Variants of a minibinder against Cryptosporidium TFIID subunit 12

The target was a transcription initiation factor TFIID subunit 12 domain-containing protein from Cryptosporidium.

Target sequence: MNSESEIVHITSRVLKELSSNQSKTSSMPHPKMDGKVTQVIGMIVEECIDNSLRAGVQRMLTRESSEVKAADISNYVKSNYGISNKCINK

Starting binder sequence: MSLEDAVDFIEREYGMRFSPAQRRRMKRAIEEIFARRLARRVQRRYDPDGESEDELYRAIMAVILS

The predicted pose of the binder on its target:
């Protein structure tokens, strides 16, 4: 399954679930995932990935190591994503 | 740019209004895509001879969920 197909599958599953929670299909049509939506979501995800890799490389250089570790990537994600989530909840 | 922007885009494009619970579920699906792609990219670029993708995915998701 390629990346665009994966996005379509997961997002369609969530949209179907949300439609069912609100009511049966007769009260709200199920939106179909089109190429534009898939492309935009993919672009946003890729930008977040690029930012995470850039931060991980910077941490590697600070540690004077030639290898990016999962911890380096996880710390960037926590700083940029988890902080945003915590701030939203405050 | 954040993954929250992707949820906002979906709402706008489909004319839908998501509750906070619905937004969390949509964002979680996108987070899973992000974490899997990031883990795969790191494994392929920085650990191509290893099999670290699943470990990286779990580590990234643990951060996201914390």
């Amino acid at each position: 399954m390629n990346s665009e197909s994966e996005i379509v599958h997961i997002t369609s599953r969530v949209l179907k679930e949300l439609s069912s929670n609100q009511s049966k299909t007769s009260s709200m049509p199920h939106p179909k995932m089109d190429g534009k939506v898939t492309q935009v979501i993919g672009m946003i995800v890729e930008e977040c990935i690029d930012n995470s890799l850039r931060a991980g490389v910077q941490r590697m250089l600070t540690r004077e190591s030639s290898e990016v570790k999962a911890a380096d990537i996880s710390n960037y994600v926590k700083s940029n994503y988890g902080i945003s989530n915590k701030c939203i909840n405050k | 740019m954040s993954l929250e922007d992707a949820v906002d885009f979906i709402e706008r494009e489909y004319g839908m209004r998501f509750s906070p619970a619905q937004r969390r579920r949509m964002k979680r699906a996108i987070e899973e895509i992000f974490a899997r792609r990031l883990a795969r990219r790191v494994q392929r670029r920085y650990d191509p001879d290893g099999e670290s993708e699943d470990e990286l995915y779990r580590a990234i998701m643990a951060v996201i969920l914390s």

All structures and binding outcomes described here were computed, not measured.

The first step combined R37T+L38I. All told, this variant was predicted to bind more weakly than the starting design. In the binder's second helix, R37 had formed a salt bridge with target E46 and a hydrogen bond to the backbone of target S3, while L38 lay against target I49, S52, L53 and I73. The variant could not be placed reliably on the target. Losing the arginine's charge and reach or reshaping the leucine could each have been responsible.

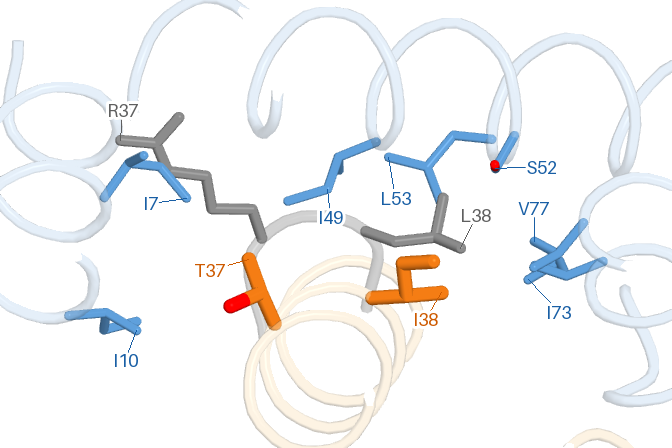
R37T+L38I near target I7, I49, L53 and I73, with old side chains in gray, new ones in orange and target residues in blue. The close-ups each come from a single predicted structure, whose polar contacts are dashed; only those that persist from model to model count as bonds in the text.

The E13W variant was scored against the running best, still the starting design, and its predicted binding was judged better. In the binder's first helix, E13 had paired with target K36 but also sat near the like charge of target D34. Tryptophan gave up the salt bridge and rested against target K36 and V37, probably relieving repulsion while covering more nonpolar surface. The change was kept.

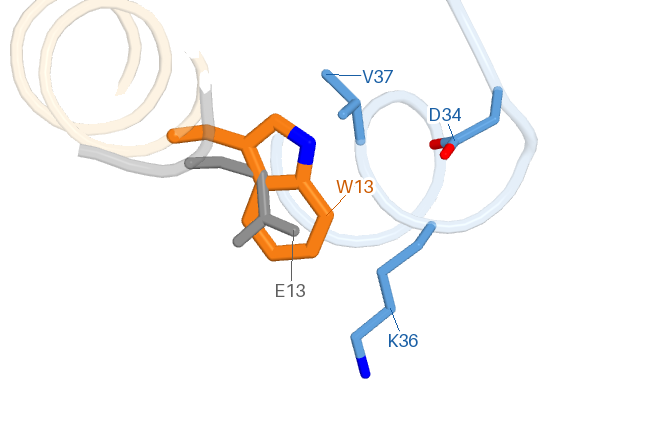
E13W beside target D34, K36 and V37.

In the G15T+L38N variant, the modelled association was far weaker than in the running best. Binder G15, in a loop, had made no lasting target contact, whereas L38 occupied a largely hydrophobic patch. No dependable binding position emerged. A polar asparagine would suit that patch poorly, although losing a flexible glycine may also have strained the loop.

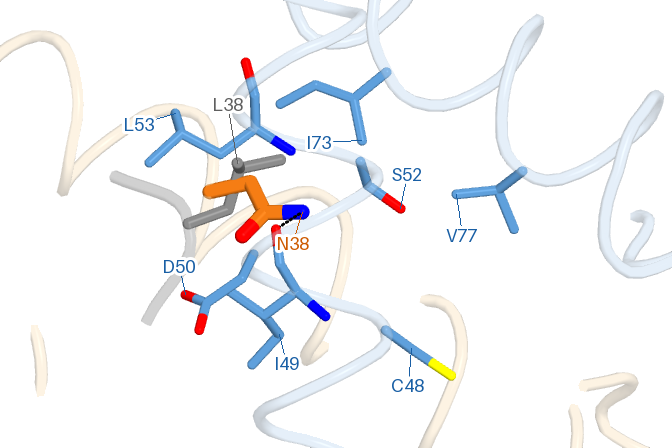
L38N among target I49, S52, L53 and I73.

After M1P+Y14F, the binder was expected to hold the target more loosely than the running best did. At the binder's N-terminus, proline kept methionine's contact with target E47 but lost target I44. In the first helix, phenylalanine stayed against target L15, P31 and K32 but, lacking tyrosine's hydroxyl, made no hydrogen bond to the K32 backbone. Either loss could have mattered.

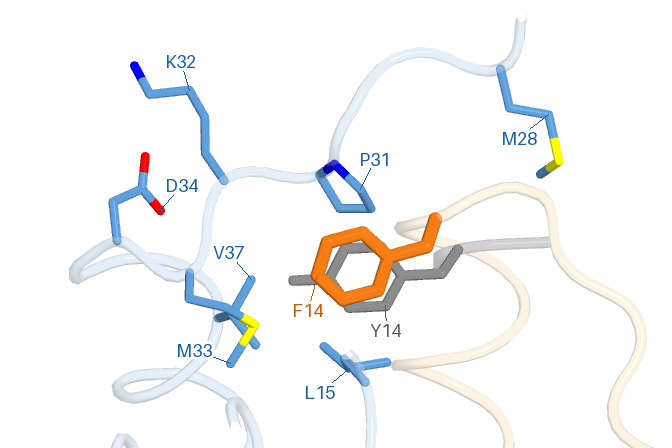
Y14F beside target L15, P31, K32 and M33.

Taken together, W13Y+D47S+L65D strengthened predicted binding, and all three changes were carried forward. Binder Y13 retained the contacts with target K36 and V37 and added a hydrogen bond to target D34. In a binder loop, D47S removed both a salt bridge with target K69 and a like-charge approach to target E67. Binder position 65, in the third helix, only grazed target I83 before and after. The new hydrogen bond was a plausible contributor, but its effect was not isolated.

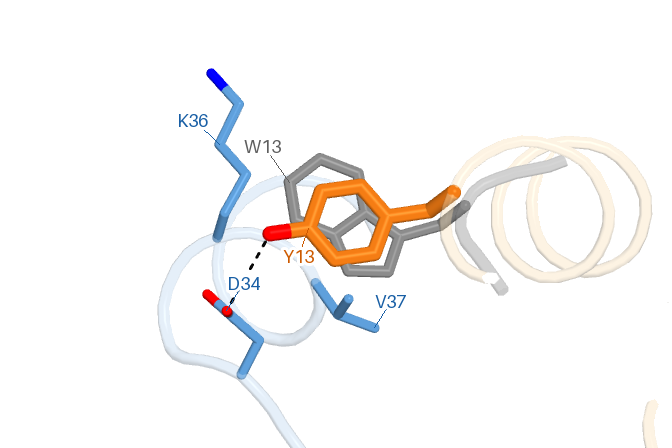
W13Y beside target D34, K36 and V37.

When S47A was compared with the running best, its computed binding was judged about equivalent. The binder's loop serine had only brushed target V68, and alanine leaned on target E67 instead. The hydroxyl apparently contributed little in this design, and S47 stayed.

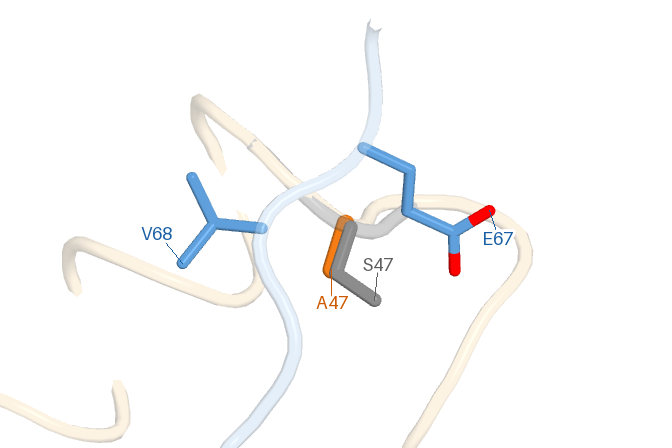
S47A near target E67 and V68.

With M1W+S47Y, the predicted interaction was far weaker than in the running best. Binder M1 had lain against target I44 and E47, while binder S47 sat at the margin of the interface. Either bulky ring might have crowded its surroundings, but the modelled complex was too uncertain to show new contacts.

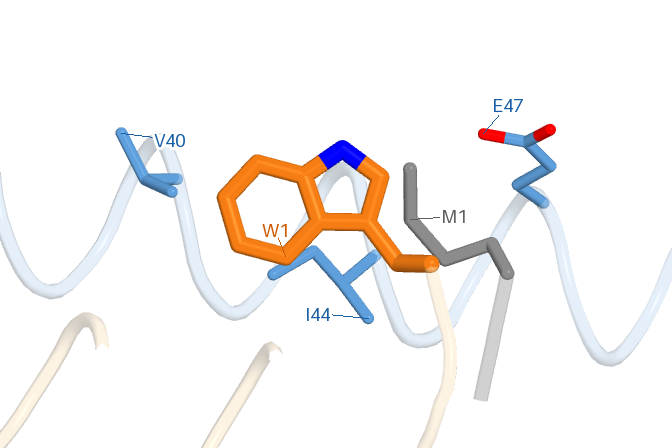
M1W placed beside target V40, I44 and E47.

After R17L, the binder was modelled as holding on about as tightly as the running best. Arginine and leucine at this loop position both scarcely reached target Q22, consistent with a peripheral role. Neighbouring binder M16 gained contacts with target L18 and S19 without evident benefit, and the change was not kept.

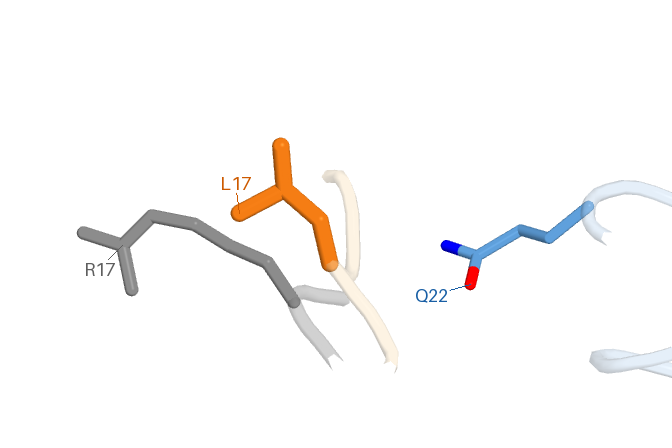
R17L near target Q22.

Overall, the L3Y variant was predicted to bind more weakly than the running best. In the binder's first helix, L3 had fitted against target C48 and Y81. Tyrosine touched target I44 and C48 instead, and binder R41 lost its salt bridge with target D50. The larger, more polar ring may have fitted this site less well and shifted the binder.

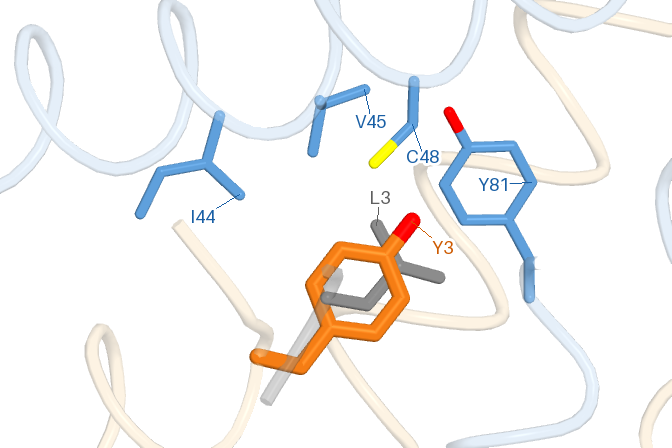
L3Y among target I44, V45, C48 and Y81.

The next step set F18I+E51K against the running best, and predicted binding was judged far worse. Both positions lay in binder loops, where F18 had contacted target L18 and E51 had hydrogen-bonded to the backbone of target A70. Neither replacement maintained a target contact. Two separate attachments thus appeared to be lost, though their shares of the effect were unresolved.

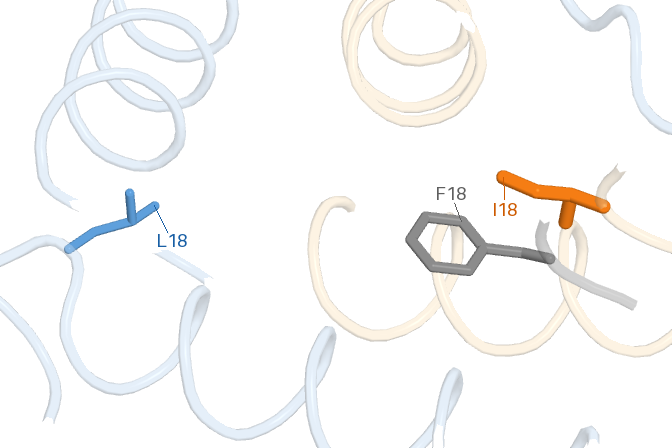
F18I near target L18.

In the E4D+A29T+D49L variant, computed binding was weaker than in the running best. Binder position 4 made no stable contact with either side chain, T29 in the second helix settled against target I10, and L49 removed a loop charge near target E67. These seemingly harmless local differences did not explain the result. The cost may have arisen near the N-terminus, where binder M1, L3 and A6 lost contact with target E47, C48 and I44, respectively.

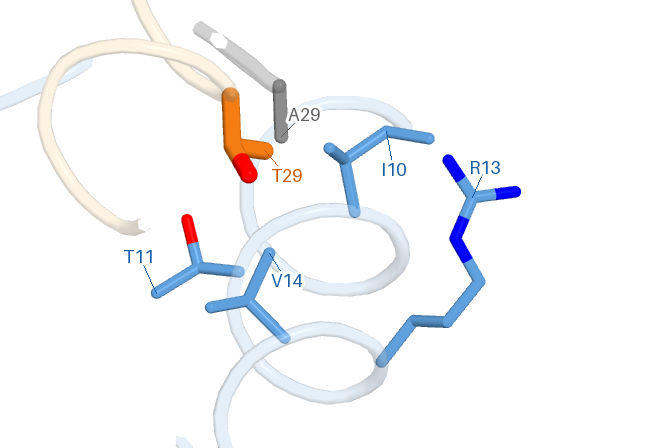
A29T beside target I10 and V14.

Following L38F+Y46Q, the binder's predicted hold was looser than that of the running best. Binder F38 touched the same four target residues as leucine had. Further along the second helix, Y46 had lain against target L53, V57 and V68, with a backbone hydrogen bond to V68, and glutamine kept none of these. This pointed to the lost tyrosine, without excluding crowding by phenylalanine.

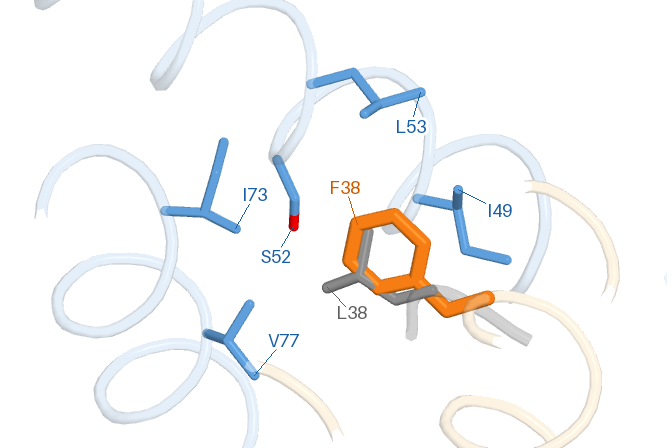
L38F among target I49, S52, L53 and I73.

On balance, the K27L+A63 combination produced by K27L+V63A was predicted to bind more strongly, and it became the running best. In the binder's third helix, alanine kept valine's contacts with target S74, V77 and K78. In the second helix, K27 had made no steady contact, and leucine only skimmed target K86. However, binder E31 gained a salt bridge with that lysine, and binder E4 contacted it and hydrogen-bonded to the backbone of target C87. Removing a positive charge may have let target K86 approach, or the smaller alanine may have allowed closer seating.

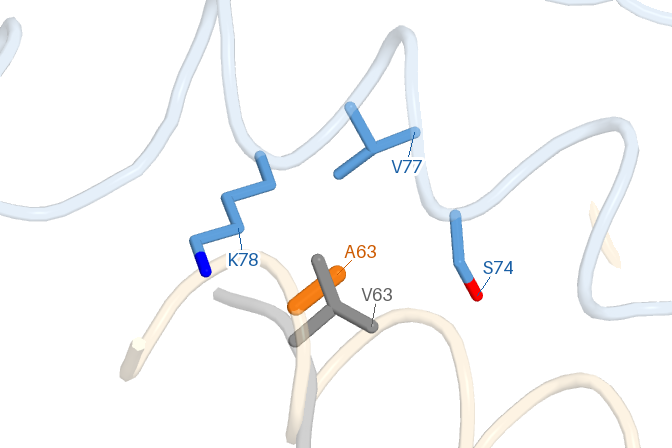
V63A against target S74, V77 and K78.

Assessed against this running best, L3A was judged worse in predicted binding. Alanine lost the leucine's contacts with target C48 and Y81, and adjacent binder E4 parted from target K86 and C87. Together with L3Y, this suggested that the site preferred a medium-sized aliphatic side chain.

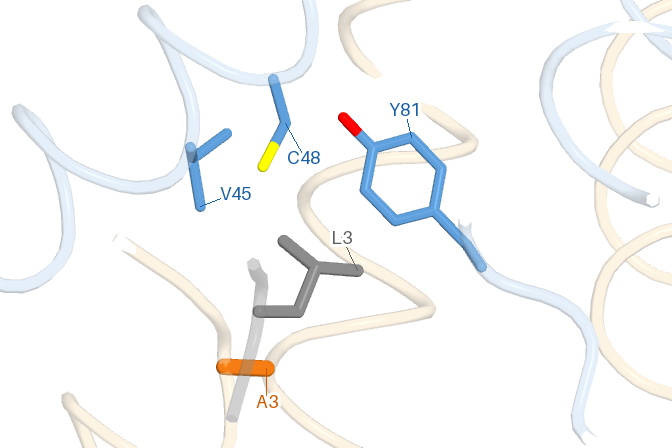
L3A near target V45, C48 and Y81.

With S52D+A63V+D65A, the modelled association was weaker than in the running best. Binder loop position 52 remained out of steady contact, V63 touched the same target residues as alanine, and A65 lost a marginal approach to target I83. Binder E4 again separated from target K86 and C87. This fitted a preference for alanine at binder position 63, but the accompanying changes prevented a firm attribution.

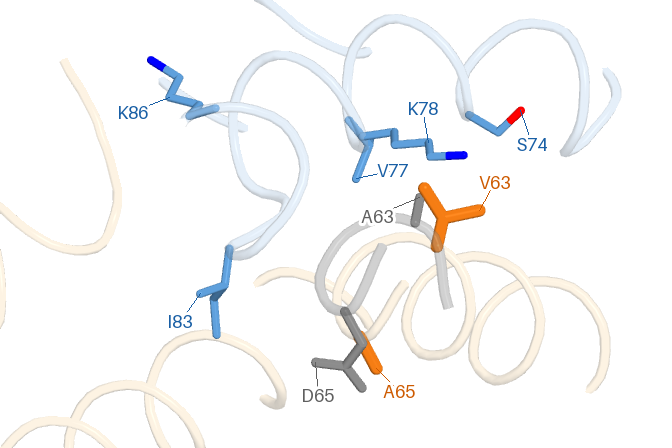
A63V+D65A near target S74, V77, K78, I83 and K86.

After R25L, the binder was expected to grip about as tightly as the running best. In the second helix, arginine had made only glancing contact with target V14, L18 and N21, and leucine likewise grazed the first two. Binder E4 lost its hydrogen bond to target C87, suggesting that this bond alone was not decisive. R25 was retained.

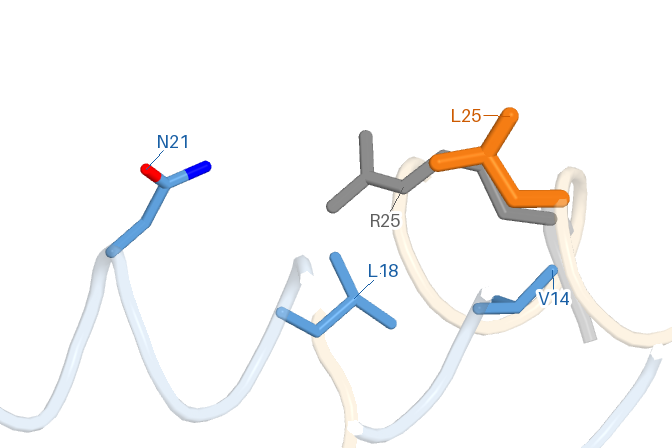
R25L near target V14, L18 and N21.

The best design overall carried E13Y+K27L+D47S+V63A+L65D, and its predicted binding was far better than that of the start.

Final binder sequence: MSLEDAVDFIERYYGMRFSPAQRRRMLRAIEEIFARRLARRVQRRYSPDGESEDELYRAIMAAIDS

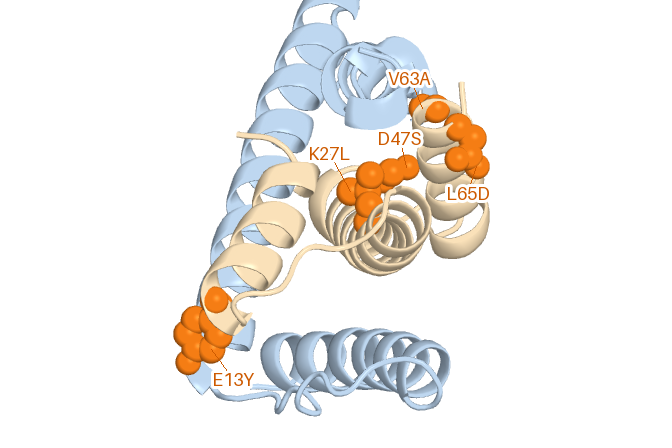
The final complex, with the target in pale blue, the binder in pale orange and side chains that differ from the start as orange spheres.

The predictions favored a binder that covered the target's hydrophobic helical surfaces with well-fitting side chains: leucine at binder position 3 against target C48 and Y81, and binder F34, L38 and Y46 across target I49, L53, V68, I73 and V77. Only L3 was tested alone; F34 was never varied. Around this core, they favored tyrosines at binder positions 13 and 14, hydrogen-bonding to target D34 and the K32 backbone, and retention of the loop contacts of binder F18 and E51. Uncharged L27 and small A63 in the binder were favored as a pair, while positions 17 and 25 tolerated leucine without gain.

The predictions argued most directly against an acidic side chain facing target D34 and against alanine or tyrosine at binder position 3. With less certainty, because the changes came in combinations, they also disfavored shortening binder R37, placing polar amides at binder positions 38 or 46, and adding bulky rings at binder positions 1 and 47.